User: The target is the molybdopterin synthase sulfur carrier subunit from a Phycisphaerae bacterium, possibly just one domain of it, and the binder is a 70-residue minibinder.

Target: MAEDKLSCKVLFFAAAAEAVGEREQTITVGIGSTVADVFDHFASMHTALTSLQQTCAFAIDEKLVHIDTEVTDGCTMAVLPPVSGG

Starting binder: SEYDESKFSLEHLKLIVKNLKAIIEIIERILKTGAKKGAFINMSREELKKDLKMYRKVFAQYQKILAKRS

Structure prediction before any mutation:
């Protein structure tokens, strides 16, 4: 049984989409995982994301959240970075 | 709202609001002129409209929190 897992759709905007090479991905994570945990997963695979974490806005189901917010099963998480460099 | 607004410092809120406003203005300019640049150079018009909608929704929420804290 796949207990203690949840599914999260992640939308990457602007520079985050450029860093990942895709605008949308689905991830399976453990219950209790936070926005930070999901972001760090993608940053481990796409190093250009690493520098963006502290300046990004984040949302779950179009409501703003803090990076310590836990993701929920079936949610949509948005990664909203600033304008890079200019 | 059920999220913990106290987790946002005033300085972080100001930074995020500034950043969101700037990127909204850039996307709006691109949609008006057709002159794509930066992270947006390879984005379709429909992708830009989707991005703008999300950025606006989140911006409005951060502005509300900042206004309460100011």
């Amino acid at each position: 049984m796949a207990e203690d897992k949840l599914s999260c759709k992640v939308l990457f905007f602007a520079a985050a989409a450029e860093a990942v090479g895709e605008r949308e991905q689905t991830i399976t994570v453990g219950i209790g995982s936070t926005v930070a945990d999901v972001f760090d997963h993608f940053a481990s695979m796409h190093t250009a994301l690493t520098s963006l974490q502290q300046t990004c806005a984040f949302a779950i189901d179009e409501k703003l959240v803090h990076i310590d917010t836990e993701v929920t099963d079936g949610c949509t998480m948005a990664v909203l970075p600033p304008v890079s460099g200019g | 709202s059920e999220y913990d607004e106290s987790k946002f410092s005033l300085e972080h809120l100001k930074l995020i609001v500034k950043n969101l406003k700037a990127i909204i203005e850039i996307i709006e300019r691109i949609l008006k002129t057709g002159a794509k640049k930066g992270a947006f150079i390879n984005m379709s018009r429909e992708e830009l409209k989707k991005d703008l909608k999300m950025y606006r929704k989140v911006f409005a929420q951060y502005q509300k929190i900042l206004a309460k804290r100011s």

What is the site like?

Model: The target's strands present a hydrophobic patch of F13, A57, A78 and L80, bordered by loops carrying A14, R23, E62, L64, H66 and P81 to V83. The binder meets it with two helices and adjoining loops. All structures and binding effects here come from computation rather than measurement.

User: Each step mutates the best design so far. Could you estimate whether F8E with D51R strengthens, weakens or preserves binding?

Model: Weakens it greatly, by this estimate, and no reliable pose emerges. Binder F8 originally rests on target L64 and H66, while D51 forms a salt bridge with target R23. Lost aromatic packing and arginine facing arginine could both hurt.

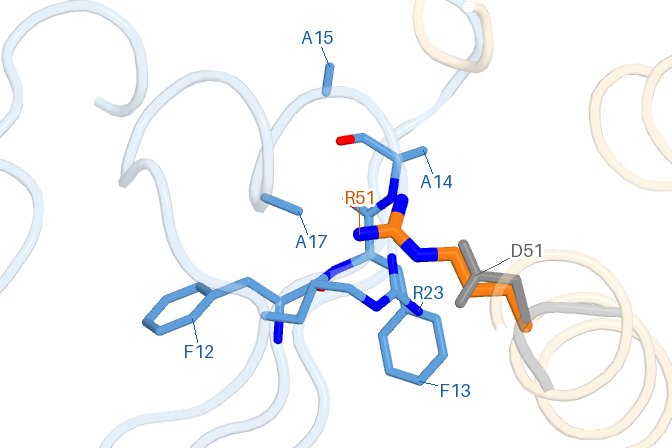
D51R laid onto the earlier pose near target F13 and R23, with the old side chain gray, the new orange and target residues blue. These views use one predicted model apiece and draw its polar contacts as dashes; the text counts only contacts that most of the models share.

User: If we make I16W, N19H, I23V and M54F, do we lose affinity?

Model: Yes, predicted affinity falls. W16 leaves target T55 for the area around A57 and L80, H19 hydrogen-bonds to target V83's backbone, and V23 and F54 keep their partners. However, binder F40 loses target A14, and Y55 loses its hydrogen bond to target P81's backbone, which may outweigh the gains.

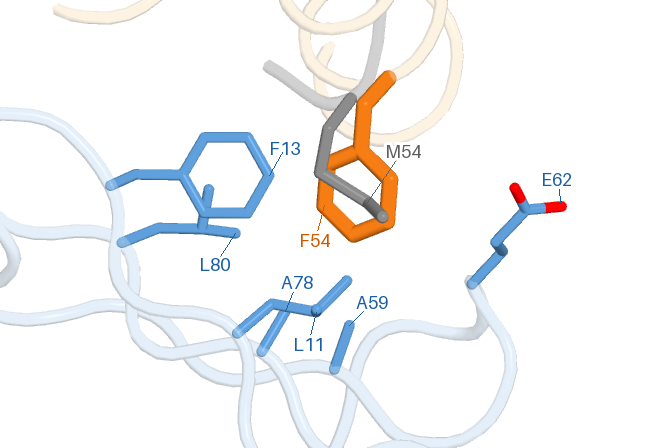
M54F among target F13, E62, A78 and L80.

User: Is the E2D, K7N, E47R, Y55H variant an improvement?

Model: No, it's a large predicted setback. D2 has no steady contact, and N7 trades a salt bridge with target D68 for a hydrogen bond. R47 puts positive charge beside target R23, while the shorter H55 loses the bond to target P81. Any of these might contribute.

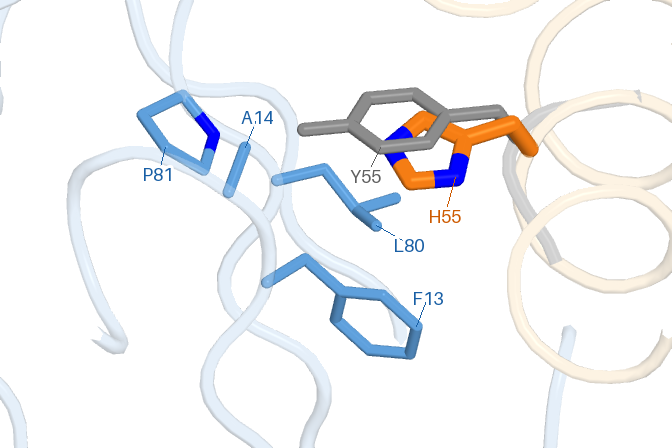
Y55H near target F13, L80 and P81.

User: What is your best estimate for H12L with Y55E?

Model: Much weaker binding, by this estimate, with no dependable pose. H12 only grazes target Q54, whereas Y55 lies against target F13 and L80. A carboxylate probably suits that greasy surface poorly, though this step doesn't isolate it.

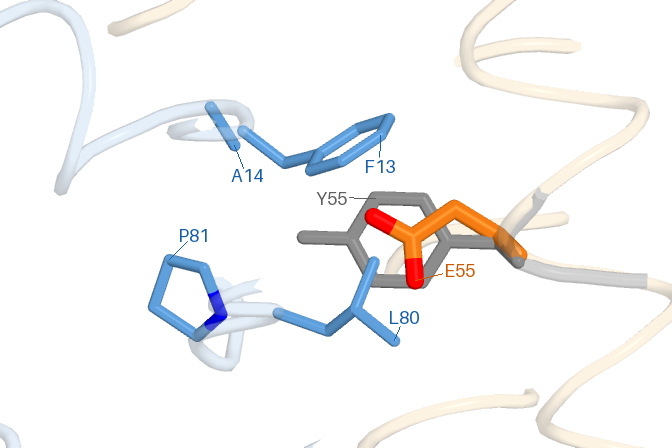
Y55E laid onto the earlier pose near target F13, L80 and P81.

User: Do we lose affinity with Y3M, M43D, D51E and Y55F?

Model: Yes, predicted affinity falls sharply, and the binder can't be placed confidently. Beforehand, Y3 touches target L64, M43 brushes target R23, and D51 pairs with that arginine. F55 lacks the hydroxyl that bonds to target P81, one possible cause among several.

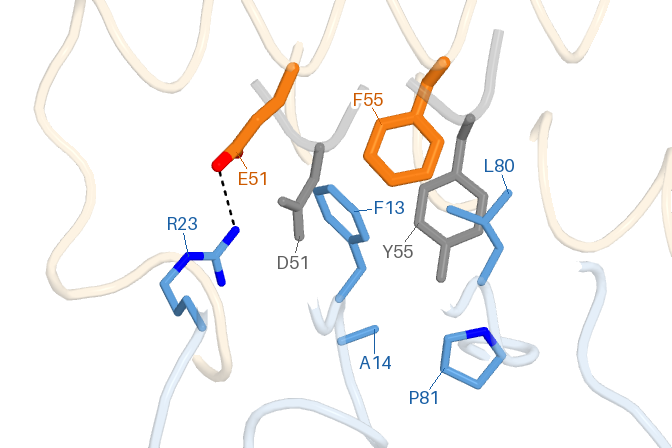
Y55F and D51E near target F13, R23 and P81.

User: Is M43F an improvement over the best design so far?

Model: Yes, a predicted improvement on the starting design, so it carries forward. Where methionine brushes target R23, phenylalanine settles against target A14. Binder Y55 also gains contact with A14, D51 hydrogen-bonds to its backbone, and A39 shifts to target A15. The rigid ring may help seat the binder around this loop.

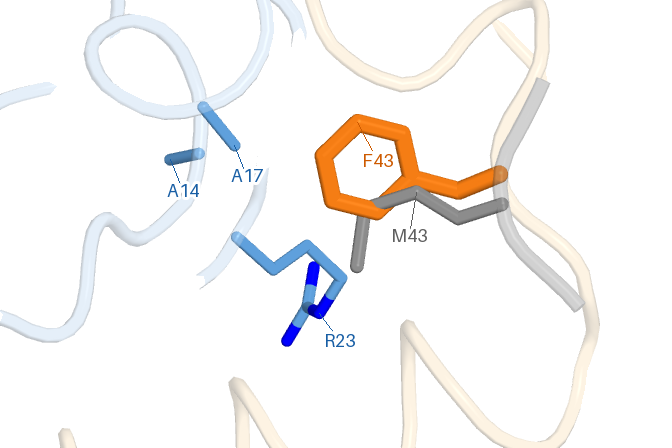
M43F near target A14, A17 and R23.

User: Does S1Q strengthen, weaken or preserve binding?

Model: Weakens it, by this estimate, so S1 stays. Neither residue touches the target consistently, leaving the result unexplained by contacts.

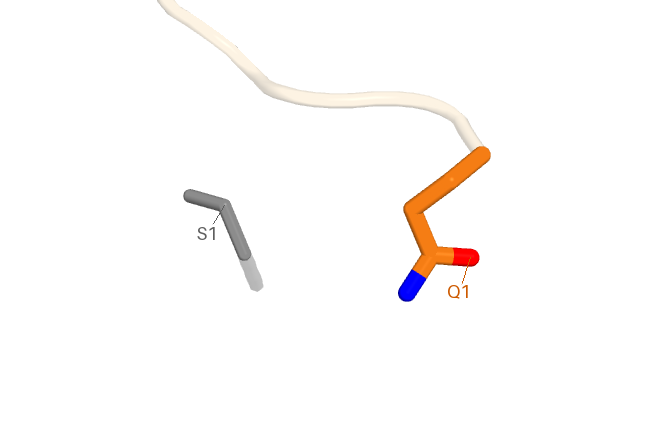
S1Q, with the old binder laid onto the new pose and no target residue close enough to draw.

User: If we make L20K and K50R, do we lose affinity?

Model: Yes, modelled affinity drops steeply, without a trustworthy pose. L20 sits against target A57, while K50 only skims target F13 and R23. Burying a lysine at position 20 is a plausible cost, although K50R could contribute.

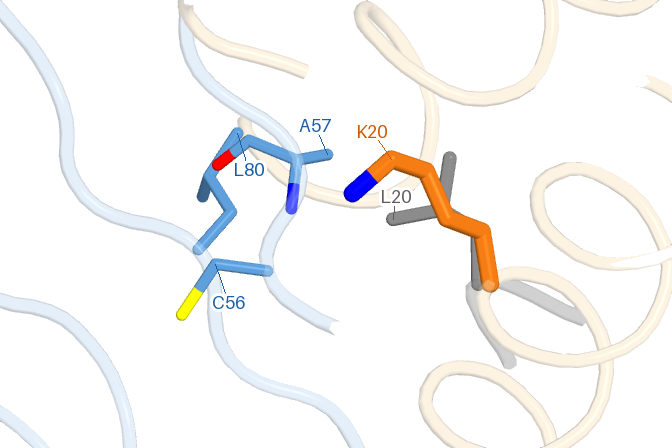
L20K laid onto the earlier pose near target C56, A57 and L80.

User: Is Y55R with Y62E an improvement?

Model: No, it's predicted to be far worse, and no convincing complex forms. Y55 covers target F13, A14 and L80, and Y62 covers target A57 and L64. Charged side chains are probably poor substitutes on these nonpolar surfaces.

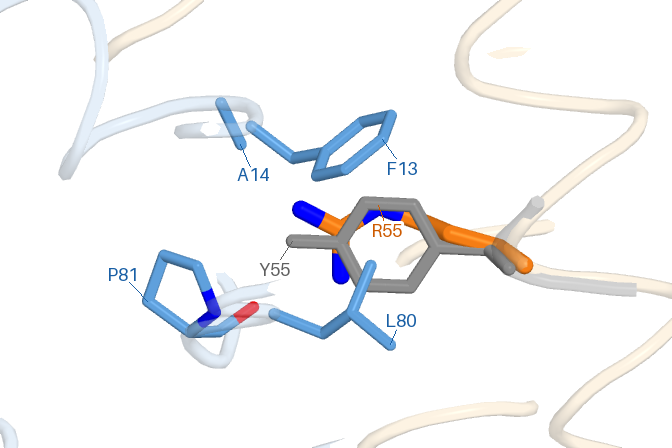
Y55R laid onto the earlier pose near target F13, A14, L80 and P81.

User: How do you expect Y3W with L20I to affect binding?

Model: They weaken it greatly, by this estimate. W3 makes fuller contact with target L64 than tyrosine does, but I20 nearly loses target A57. Isoleucine branches closer to the backbone than leucine and may fit poorly, though these modest changes hardly explain so large a drop.

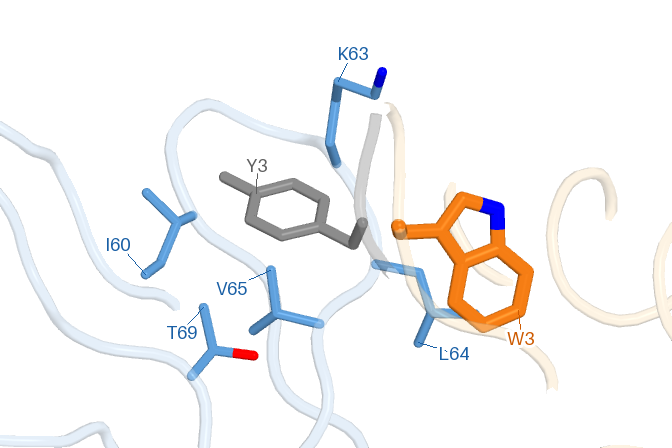
Y3W near target K63, L64 and V65.

User: If we make I16M and K53R, do we lose affinity?

Model: No, we're predicted to gain it, and both mutations are kept. Position 16 moves from target T55 to A57 and P82, while position 53 makes no lasting contact either way. Flexible methionine may reach the hydrophobic patch better, though its effect isn't isolated. The gain comes despite binder L20 and Y62 losing target A57, and I65 losing its packing against target L64.

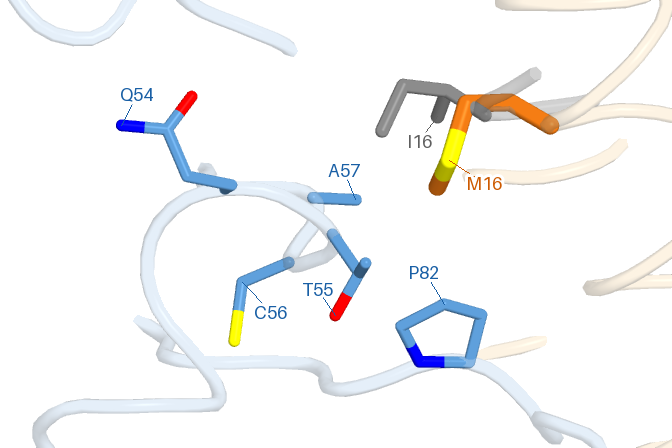
I16M near target T55, A57 and P82.

User: Is the I26M, A39T, E47R, D51L variant an improvement?

Model: No, it's a major predicted setback, with no reliable pose. Beforehand, I26 has no steady contact, A39 touches target A15, and E47 and D51 both engage target R23. Removing both acids while adding a positive charge there seems the likeliest problem.

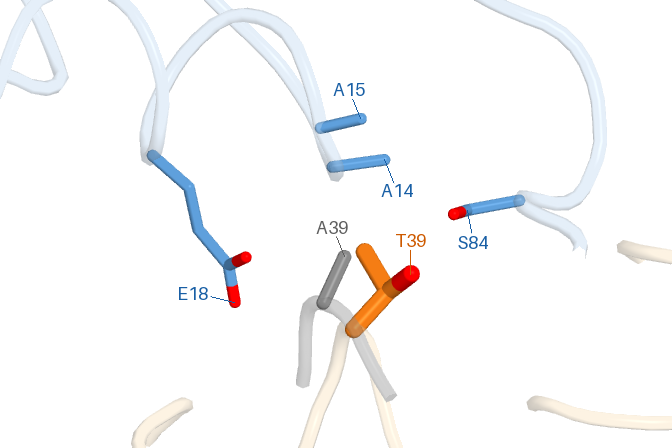
A39T near target A14, A15 and E18.

User: Does A39L with D51Y strengthen, weaken or preserve binding?

Model: Weakens it severely, by this estimate. L39 extends from target A15 to A14 and E18 as well. Y51 keeps the bond to target A14's backbone but loses the salt bridge to target R23, which binder E47 picks up. Binder F40 and F43 both lose A14, and M16 loses target P82, suggesting that the added bulk displaces useful packing.

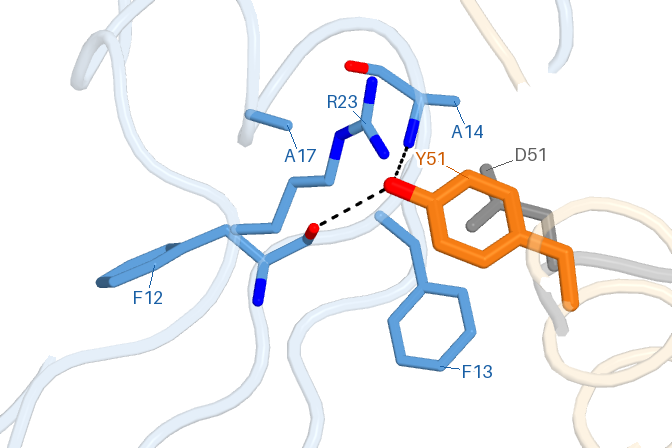
D51Y near target F12, F13, A14 and R23.

User: If we make Q61F, do we lose affinity?

Model: Yes, computed affinity falls a long way, and the pose becomes uncertain. Q61 hydrogen-bonds to the backbone of target E62 and L64 while lying against K63 and L64. Phenylalanine cannot make those bonds, so this single mutation suggests the amide is an anchor.

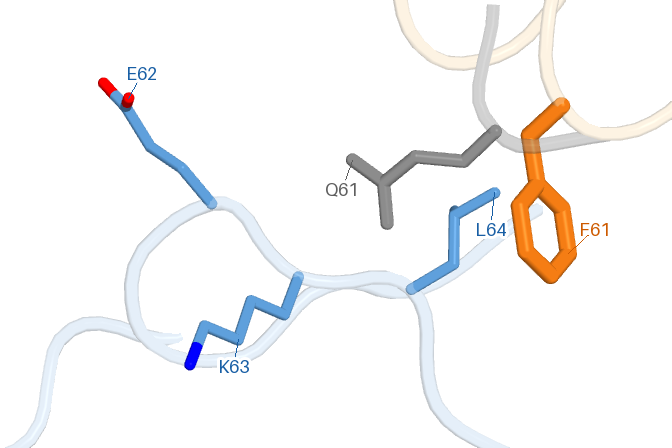
Q61F near target E62, K63 and L64.

User: Is D51E alone an improvement?

Model: No, it's predicted to be on par, so D51 stays. The longer acid keeps target F13 and the bond to A14's backbone. Its salt bridge to target R23 goes, but binder E47 forms one and F43 adds packing there, perhaps compensating.

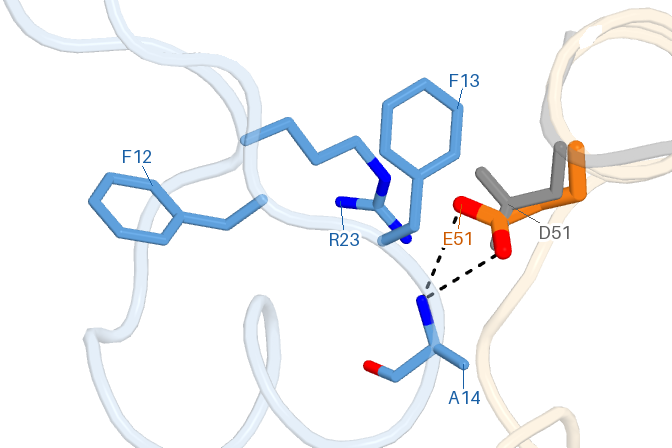
D51E near target F13, A14 and R23.

User: Could you estimate the effect of I23A, A39P, K50E and S70Q together?

Model: They strengthen binding, by this estimate, and all four carry forward. P39 touches target A14 and E18 besides A15, and E50 forms a salt bridge with target R23, which lysine only skims. Binder A23 keeps target V83 but loses P82, and position 70 still has no steady contact. Elsewhere, binder M16 swaps target P82 for T55, F40 reaches target V83, and E47 gains a backbone hydrogen bond to target R23. Better charge pairing and a proline-stiffened loop may both help, but neither is isolated.

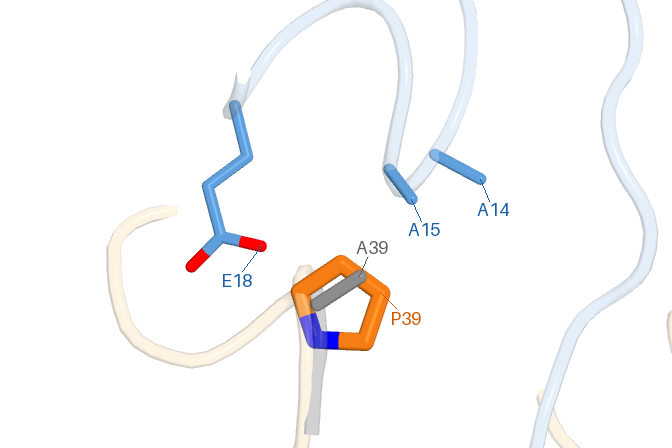
A39P near target A14, A15 and E18.

User: If we make D51E in this new design, do we lose affinity?

Model: No, predicted affinity is kept, though without a gain D51 remains. E51 preserves the contacts with target F13, A14 and R23, salt bridge included. Binder F43 loses A14, while E47's backbone bond and E50's salt bridge to R23 disappear, apparently at little net cost.

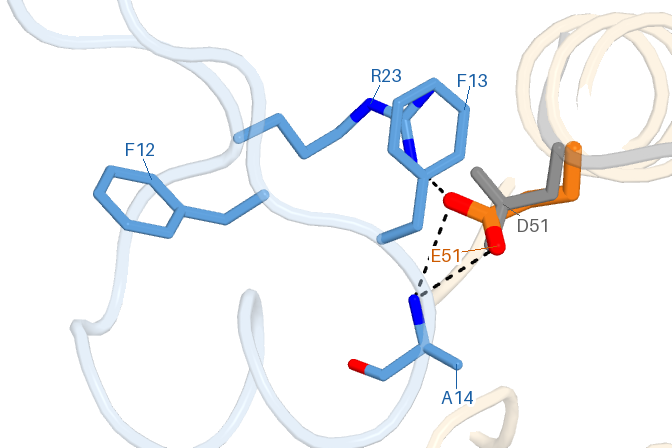
D51E beside target F12, F13, A14 and R23.

User: Is D51E with I65A an improvement?

Model: No, it's on par in the prediction, and neither is adopted. E51 again keeps aspartate's contacts, though binder P39 loses target E18, F43 loses target A14, and E47 loses its backbone bond to target R23. A65 gives up only a glancing touch on target L64, which may be why trimming it is tolerated.

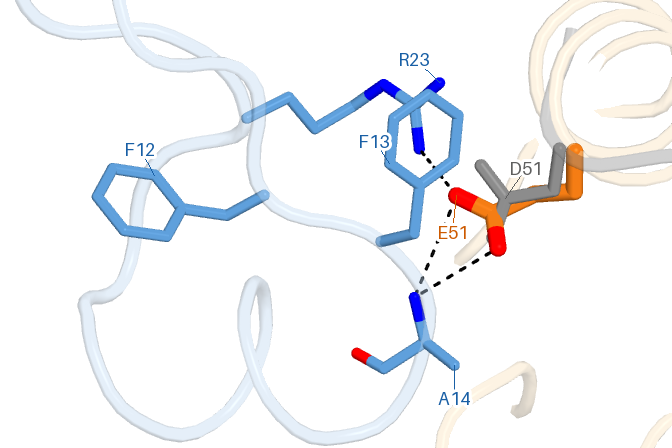
D51E with target F12, F13, A14 and R23.

User: Which design is best overall?

Model: The one carrying I16M, I23A, A39P, M43F, K50E, K53R and S70Q. It is predicted to bind far better than the start, with a confidently modelled interface.

Final binder: SEYDESKFSLEHLKLMVKNLKAAIEIIERILKTGAKKGPFINFSREELKEDLRMYRKVFAQYQKILAKRQ

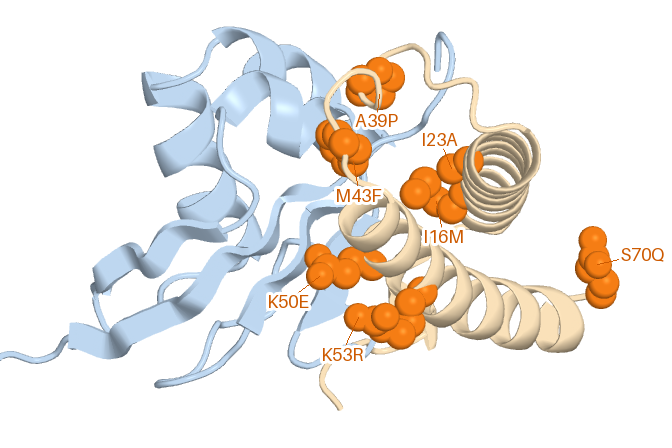
The whole final complex, with the target pale blue, the binder pale orange and side chains that differ from the start as orange spheres.

User: What does this target want from a binder?

Model: The predictions favor a hydrophobic center held by hydrogen bonds to the target's backbone. Binder M54, Y55 and V58 cover the patch around target F13 and L80, with Y55's hydroxyl reaching target P81. Q61 supplies an amide for the backbone of target E62 and L64, while binder F8 and Y62 lay aromatic rings against L64.

They also favor phenylalanine at binder position 43, against target A14, and acids at 47, 50 and 51 around target R23, with either aspartate or glutamate at 51. Flexible M16 and compact P39 look useful, though their support comes only from combined mutations.

The predictions argue against replacing Q61 with phenylalanine. Less directly, because those mutations come in groups, they discourage charges at binder positions 8, 20, 55 and 62, losing Y55's hydroxyl, adding bulk at 39 and 51 together, and placing positive side chains opposite target R23.